# Minibinder mutations against a Myxococcia DUF2147 domain-containing protein

Target, a DUF2147 domain-containing protein from Myxococcia (possibly a single domain of it): MSRRRSVLFALLAGWFILGGLPRAAYALDLPKTDATILGYWQRGEGEAIIQVRRQADGCHGIIVASERRPETVGIEVFRDLRFDEEAGSWHGRAYSIKRKREVPIDIEVPEADSLELTAHILIFKKRVKFKRIPDAQAAGLQLAER

Starting minibinder: QNFSYWELPANLSDKELVTYAKEIFIDAKEIVGDNEESKKKLKKLLKKFLKKFEKTLSPEDFEEFKKFAKDLLQ

Here is the predicted structure of the unmutated complex.
Amino acid sequence: MSRRRSVLFALLAGWFILGGLPRAAYALDLPKTDATILGYWQRGEGEAIIQVRRQADGCHGIIVASERRPETVGIEVFRDLRFDEEAGSWHGRAYSIKRKREVPIDIEVPEADSLELTAHILIFKKRVKFKRIPDAQAAGLQLAER
Amino acid sequence: QNFSYWELPANLSDKELVTYAKEIFIDAKEIVGDNEESKKKLKKLLKKFLKKFEKTLSPEDFEEFKKFAKDLLQ
Repeated sequence: MSRRRSVLFALLAGWFILGGLPRAAYALDLPKTDATILGYWQRGEGEAIIQVRRQADGCHGIIVASERRPETVGIEVFRDLRFDEEAGSWHGRAYSIKRKREVPIDIEVPEADSLELTAHILIFKKRVKFKRIPDAQAAGLQLAER
Repeated sequence: QNFSYWELPANLSDKELVTYAKEIFIDAKEIVGDNEESKKKLKKLLKKFLKKFEKTLSPEDFEEFKKFAKDLLQ
């Protein structure tokens, strides 16, 4: 079994570790802001990839790729997302393609790569989880689908 | 537009309101599942909609919603 720690720690282990750690620590230590929701999100393999982008004073989410339903690409499924600093979450609406209707939602990003959406249906809640897709992987999927 | 999860959309015809209400209650029933406390809350809310719709919908559209509500409450 090879171990890859010997040379890196021997040379400038503190510096190289700190150099790598500052980026990782910076990503893990990011405050809850309206920027943490930005990027590409997917619920499960083969399902829609949603890109969250800035729009006006808030954010929105658009389907940019979908293996299962490529005809849905371009649909705005997260709408009017506004950041609530006190709650540390986003409030807005989700558009259901099937029902052609919006429902109120709350979105949290508890970790850099995890998004939790709560849809409010009357007095009841439905929770849906998404995982972050790295920008390079998402761009490759969009090209493959053209 | 800031819809509360309780508010009906504005500017819908009576038929459109019934269709919307039926769809949102179907979604709510799926969430509720077999949870008995949630079933009681769903029933109570449906009865509130029945009272409101009896006063505001045409007789034909209210009867459609009433039939739906009866089936849902079983």

Every structure and binding outcome described here is computed, and none is measured.

1. If you make E23Q+A28M+V32A in the starting binder, predicted binding drops sharply. Originally, binder E23 forms a salt bridge with target R101, while A28 and V32, also on helix 1, lie against target F124. The variant has no reliable pose, so the lost charge and altered fit around that ring are only possible causes. The starting design remains the template, the best so far.

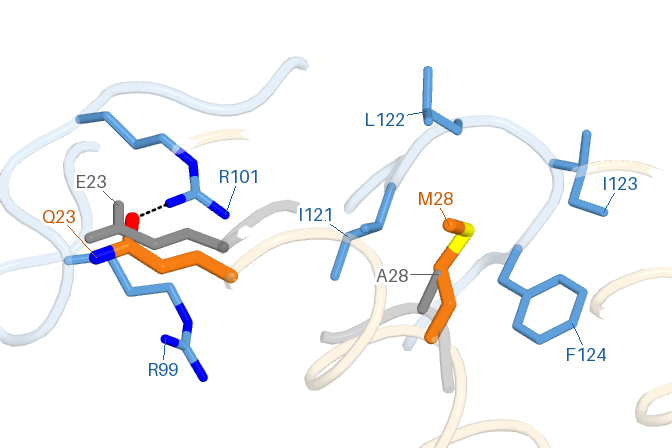
A28M and E23Q near target R101 and F124, with old side chains in gray, new ones in orange and target residues in blue. These views use one predicted model apiece and draw its polar contacts as dashes; the text goes by what most predictions agree on, which may be fewer bonds.

2. After F3W+T19V+F49P, modelled binding deteriorates badly. Binder F3, T19 and F49 only graze target P104, R101 and L122, respectively, yet the variant cannot be placed with confidence. Proline may disrupt helix 2, though its effect is not isolated. The template is unchanged.

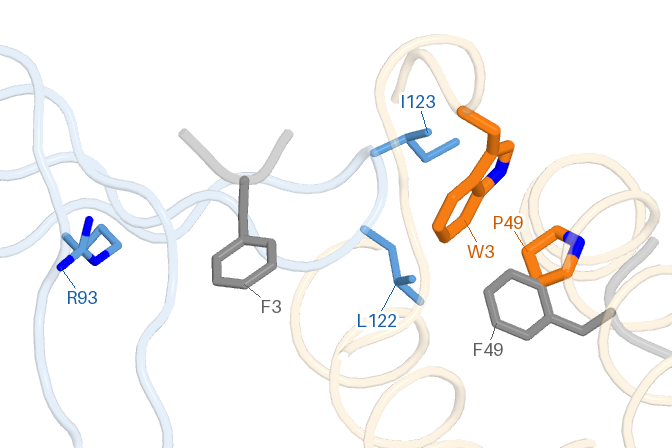
F3W and F49P, overlaid on the template's pose, with target R93, L122 and I123.

3. The I24L+K66R mutant looks like an improvement in predicted binding. On helix 1, I24 touches target I121 and L122, whereas L24 touches target R101 and L122. The salt bridge to target R101 also passes from binder E23 to D27. Position 66, on helix 3, makes no consistent contact before or after, so leucine's different branching is the likelier, though unproven, cause. Both mutations enter the template.

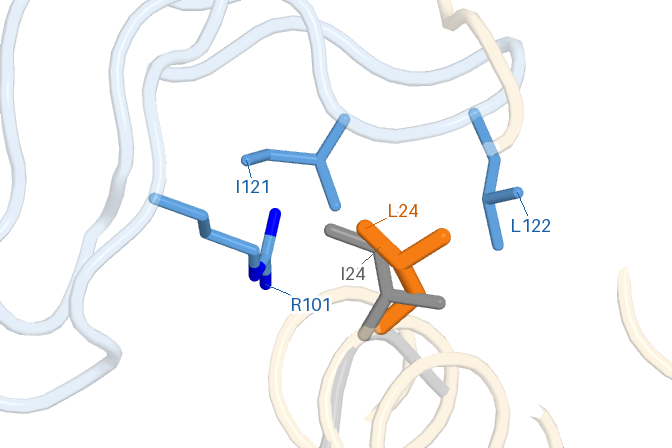
I24L beside target R101, I121 and L122, with the old binder overlaid on the new pose.

4. What L24I+I26L+F49I produces is weaker predicted binding. Binder residue 24 returns to target I121 and L122, and binder D27 loses its salt bridge to target R101. I26L gives up a light touch on target R99, and F49I removes helix 2 packing against target L122. Any of these losses could contribute, and the template stays.

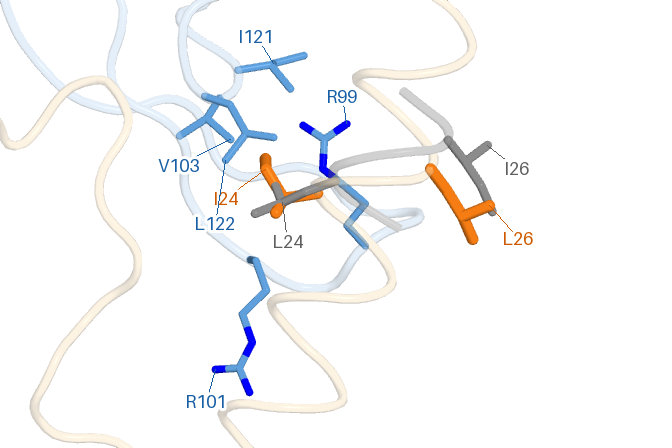
L24I and I26L with target R99, R101, I121 and L122.

5. For variant L45F+F49L, computed affinity is far lower than the template's. On helix 2, L45 covers target L122 and I123, and F49 also meets target L122. Swapping them leaves no dependable pose, which suggests that side-chain shape matters here as well as hydrophobicity. The swap is discarded.

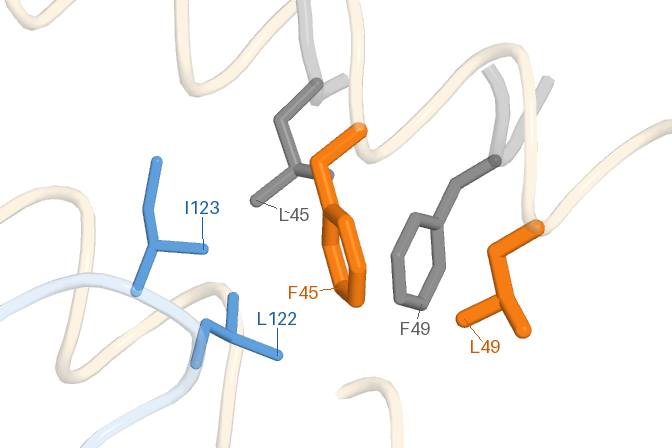
L45F and F49L beside target L122 and I123.

6. If you make A28L+L42S+L45Q, expected binding falls steeply. Binder A28 and L42 rest against target F124, and binder L45 against target L122 and I123. No credible complex emerges. Extra bulk at 28 could crowd this nonpolar patch, and polar serine and glutamine would cover it poorly. None of the three is kept.

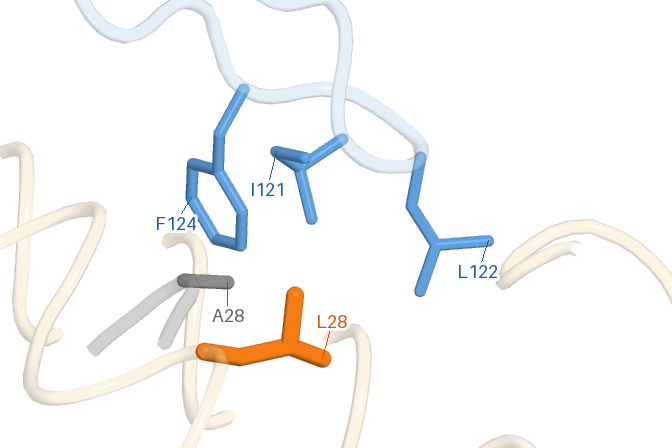
A28L with target I121, L122 and F124.

7. After L24K+L42R, predicted binding deteriorates severely. Binder L24 sits against target R101 and L122, and binder L42 against target F124. The variant's placement is uncertain, but burying charges against nonpolar groups is generally costly, and lysine may also repel target R101. The template keeps both leucines.

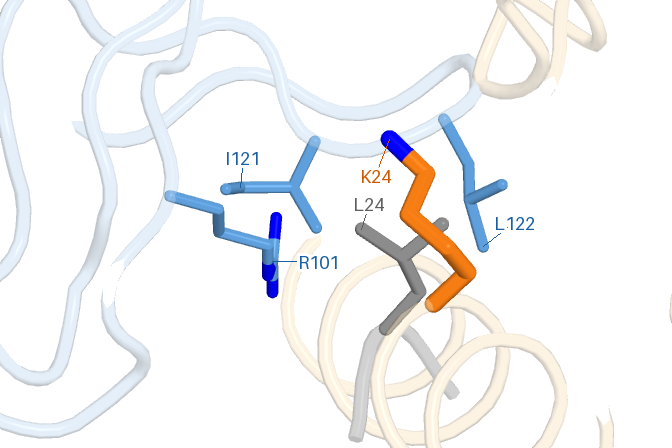
L24K, overlaid on the template's pose, near target R101, I121 and L122.

8. The F25T+I31T+L42R mutant looks like a large step backward in the prediction. On helix 1, F25 contacts target L122, and I31 contacts target I121, F124 and K126. Threonines offer less nonpolar surface, and R42 again brings charge toward target F124. Without a trustworthy pose these explanations are tentative, and the template stands.

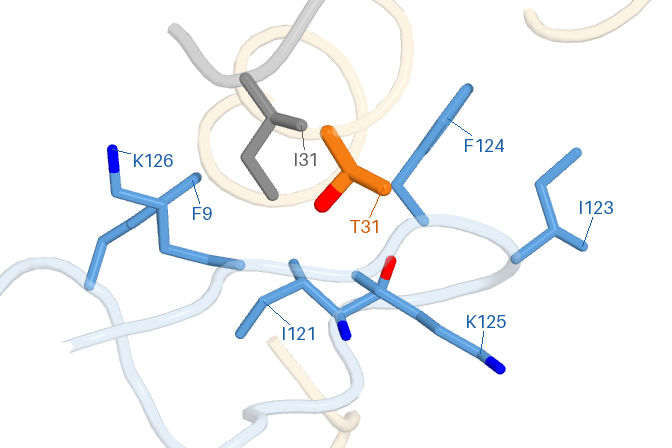
I31T, overlaid on the template's pose, with target I121, F124 and K126.

9. What Y20R+D27E+E30D produces is much weaker modelled binding. Binder D27 forms salt bridges with target R99 and R101, while binder Y20 only brushes the latter and E30 has no regular partner. The variant is not reliably placed. Glutamate's extra length may misalign the bridges, or the new arginine may repel the target's arginines. The mutations are dropped.

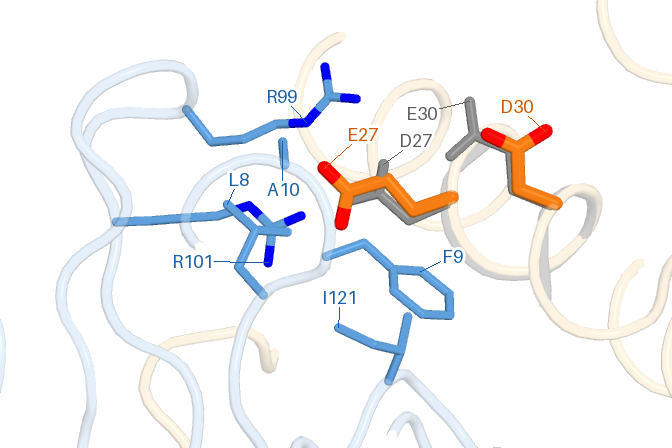
D27E and E30D, overlaid on the template's pose, with target R99, R101 and I121.

10. For variant I26Q+I31Y, predicted affinity is lower. Q26 loses the faint contact with target R99. Y31 keeps isoleucine's partners and adds target K125, including a hydrogen bond to its backbone. Binder E30 gains a salt bridge to target R99, and binder S38 settles against target F124. These mostly added contacts do not explain the decline, and the template is retained.

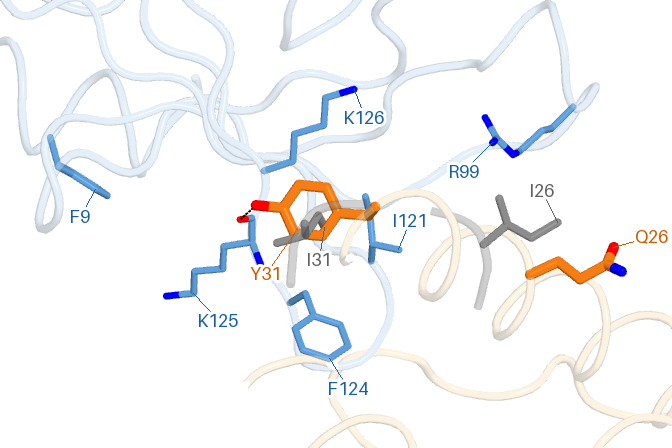
I31Y and I26Q with target R99, I121, F124, K125 and K126.

11. If you make E30Q+I31S, computed binding goes down a long way. Binder E30 has no persistent contact in the template, whereas I31 lies across target I121, F124 and K126. No firm pose results. Losing that packing to a small polar serine seems the more probable cause, although the lost charge could matter too. Neither mutation is carried forward.

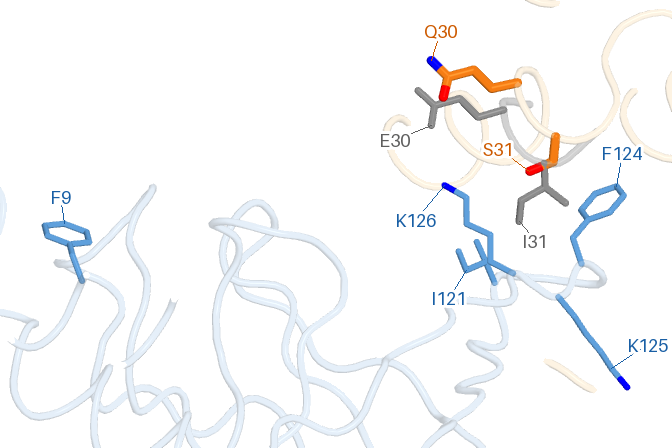
I31S and E30Q near target I121, F124 and K126.

12. After E23S, predicted binding improves greatly. On helix 1, glutamate's salt bridge, by now with target R99, gives way to serine packing against that residue. S23 also hydrogen-bonds to target R101 through both side chain and backbone. Binder I26 now leans on target R99, and binder Y20 hydrogen-bonds to the backbone of target E102. The shorter side chain plausibly lets the helix seat closer to the arginines. This single mutation joins the template.

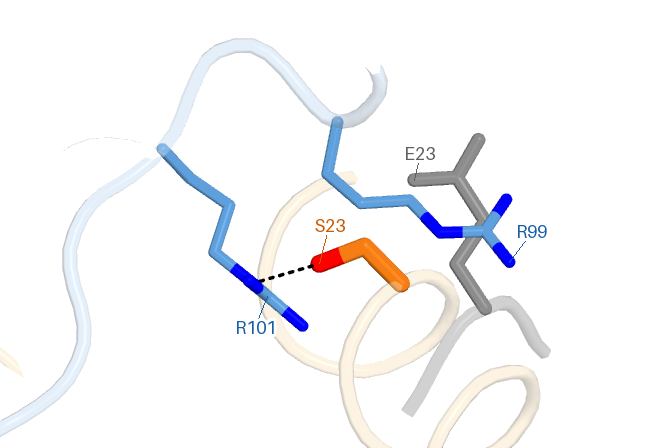
E23S with target R99 and R101.

13. The S23D+A28Q+L45I mutant looks like a major setback for modelled binding. It alters the serine bonded to target R101, the alanine against target F124 and the leucine over target L122 and I123, and no convincing pose remains. Aspartate may fit worse despite its complementary charge, or glutamine may crowd the ring. The template is unchanged.

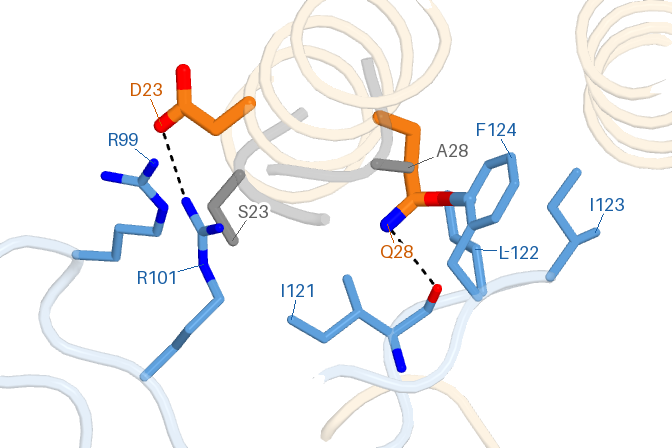
A28Q and S23D with target R99, R101 and F124.

14. What Y20W+S38Q+L45V produces is tighter predicted binding. On helix 2, Q38 lies against target F124, which serine hardly reached, and the smaller V45 still meets target L122 and I123. On helix 1, W20 only skims target R101 and loses tyrosine's hydrogen bond to target E102. A better fit along helix 2 may outweigh that loss, but no mutation can be credited alone. All three enter the template.

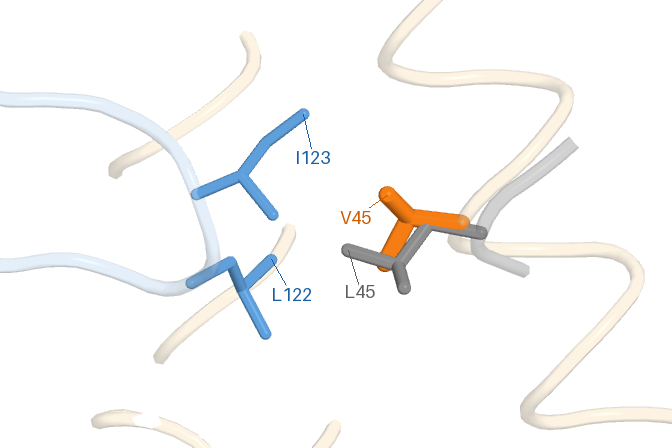
L45V beside target L122 and I123.

15. For variant S4V+E7Q+P59K, expected affinity is similar to the template's. Binder loop positions 4 and 7 and helix 3 position 59 make no lasting target contact in either design. Binder Y5 loses target H120 and binder W6 loses target L122, apparently at little cost. The mutations are not adopted.

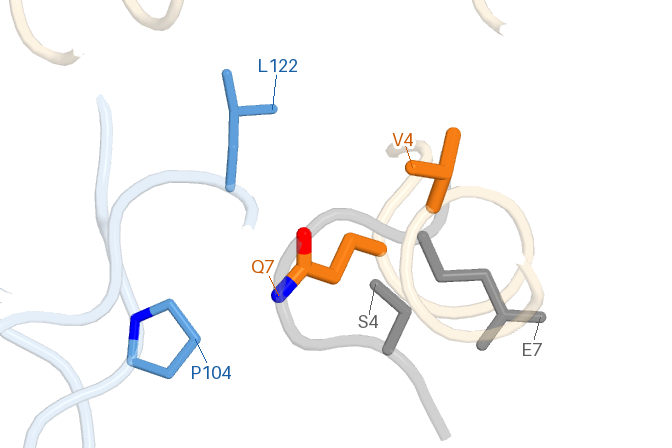
E7Q and S4V with target P104 and L122.

16. If you make I26L+K48M, predicted binding goes down. Binder residue 26 touches target R99 in both forms, and residue 48, on helix 2, has no consistent contact in either. Binder E30 even gains a salt bridge to target R99. The contacts leave the decline unexplained, and the template stays.

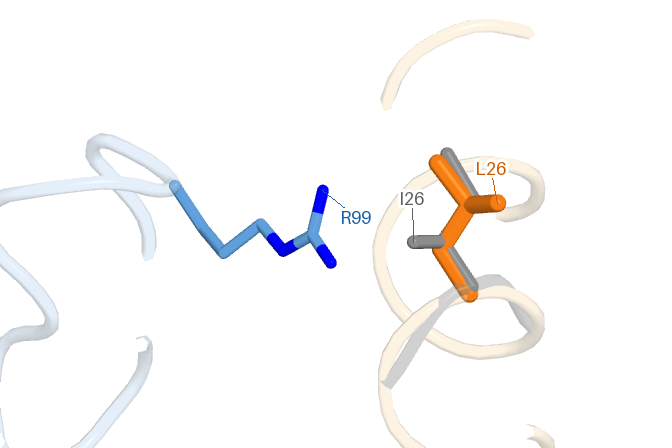
I26L beside target R99, with the old binder overlaid on the new pose.

17. After Y5F+L24F+F25R, computed binding deteriorates sharply. Binder loop residue Y5 rests on target P104 and H120, and binder L24 and F25 both meet target L122. The variant cannot be positioned reliably. Bulk at 24 or charge at 25 may spoil the packing around that leucine, and the missing tyrosine hydroxyl could also contribute. The variant is set aside.

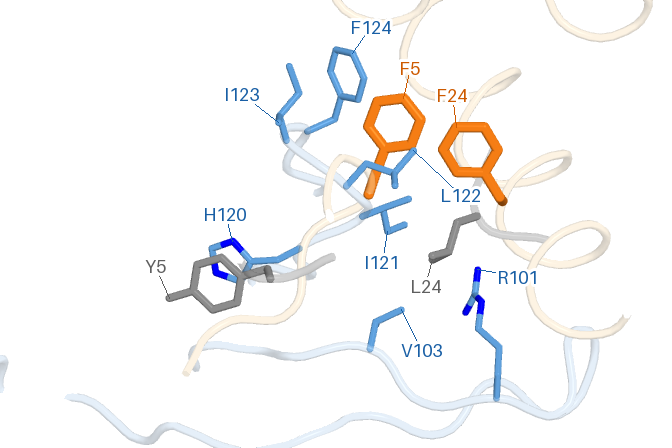
Y5F and L24F, overlaid on the template's pose, with target R101, H120 and L122.

The best design overall is the template from trial 14. It carries Y20W+E23S+I24L+S38Q+L45V+K66R, has a confidently modelled interface and is predicted to bind far better than the start.

Final sequence: QNFSYWELPANLSDKELVTWAKSLFIDAKEIVGDNEEQKKKLKKVLKKFLKKFEKTLSPEDFEEFRKFAKDLLQ

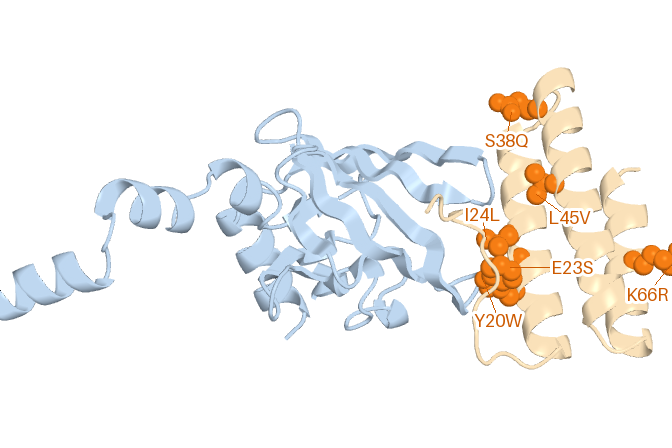
The final complex, with the target in pale blue, the binder in pale orange and side chains that differ from the start as orange spheres.

The predictions favor a binder that engages two neighboring features of the target. The first is the arginine pair R99 and R101. Here they favor a small hydrogen-bonding serine at binder position 23, the only mutation tested alone, alongside D27 for salt bridges and L24 and I26 for packing. An added salt bridge is no guarantee of improvement: both variants that gain one between binder E30 and target R99 fare worse.

The second is the target's nonpolar stretch from I121 to F124, where the predictions favor closely fitted hydrophobic side chains. Binder L24, F25, V45 and F49 surround target L122, while binder A28, I31, V32 and L42 gather around target F124, joined by Q38 and K41. In the binder's loop, Y5 and W6 add aromatic contacts, some of which appear dispensable.

The changes to avoid are inferred from combined mutations, so each is provisional. On the binder, the predictions disfavor acidic residues at 23, positive charge at 24, 25 or 42, larger side chains at 28, small polar ones at 31 or 42, replacement of I26 or D27, and proline in helix 2.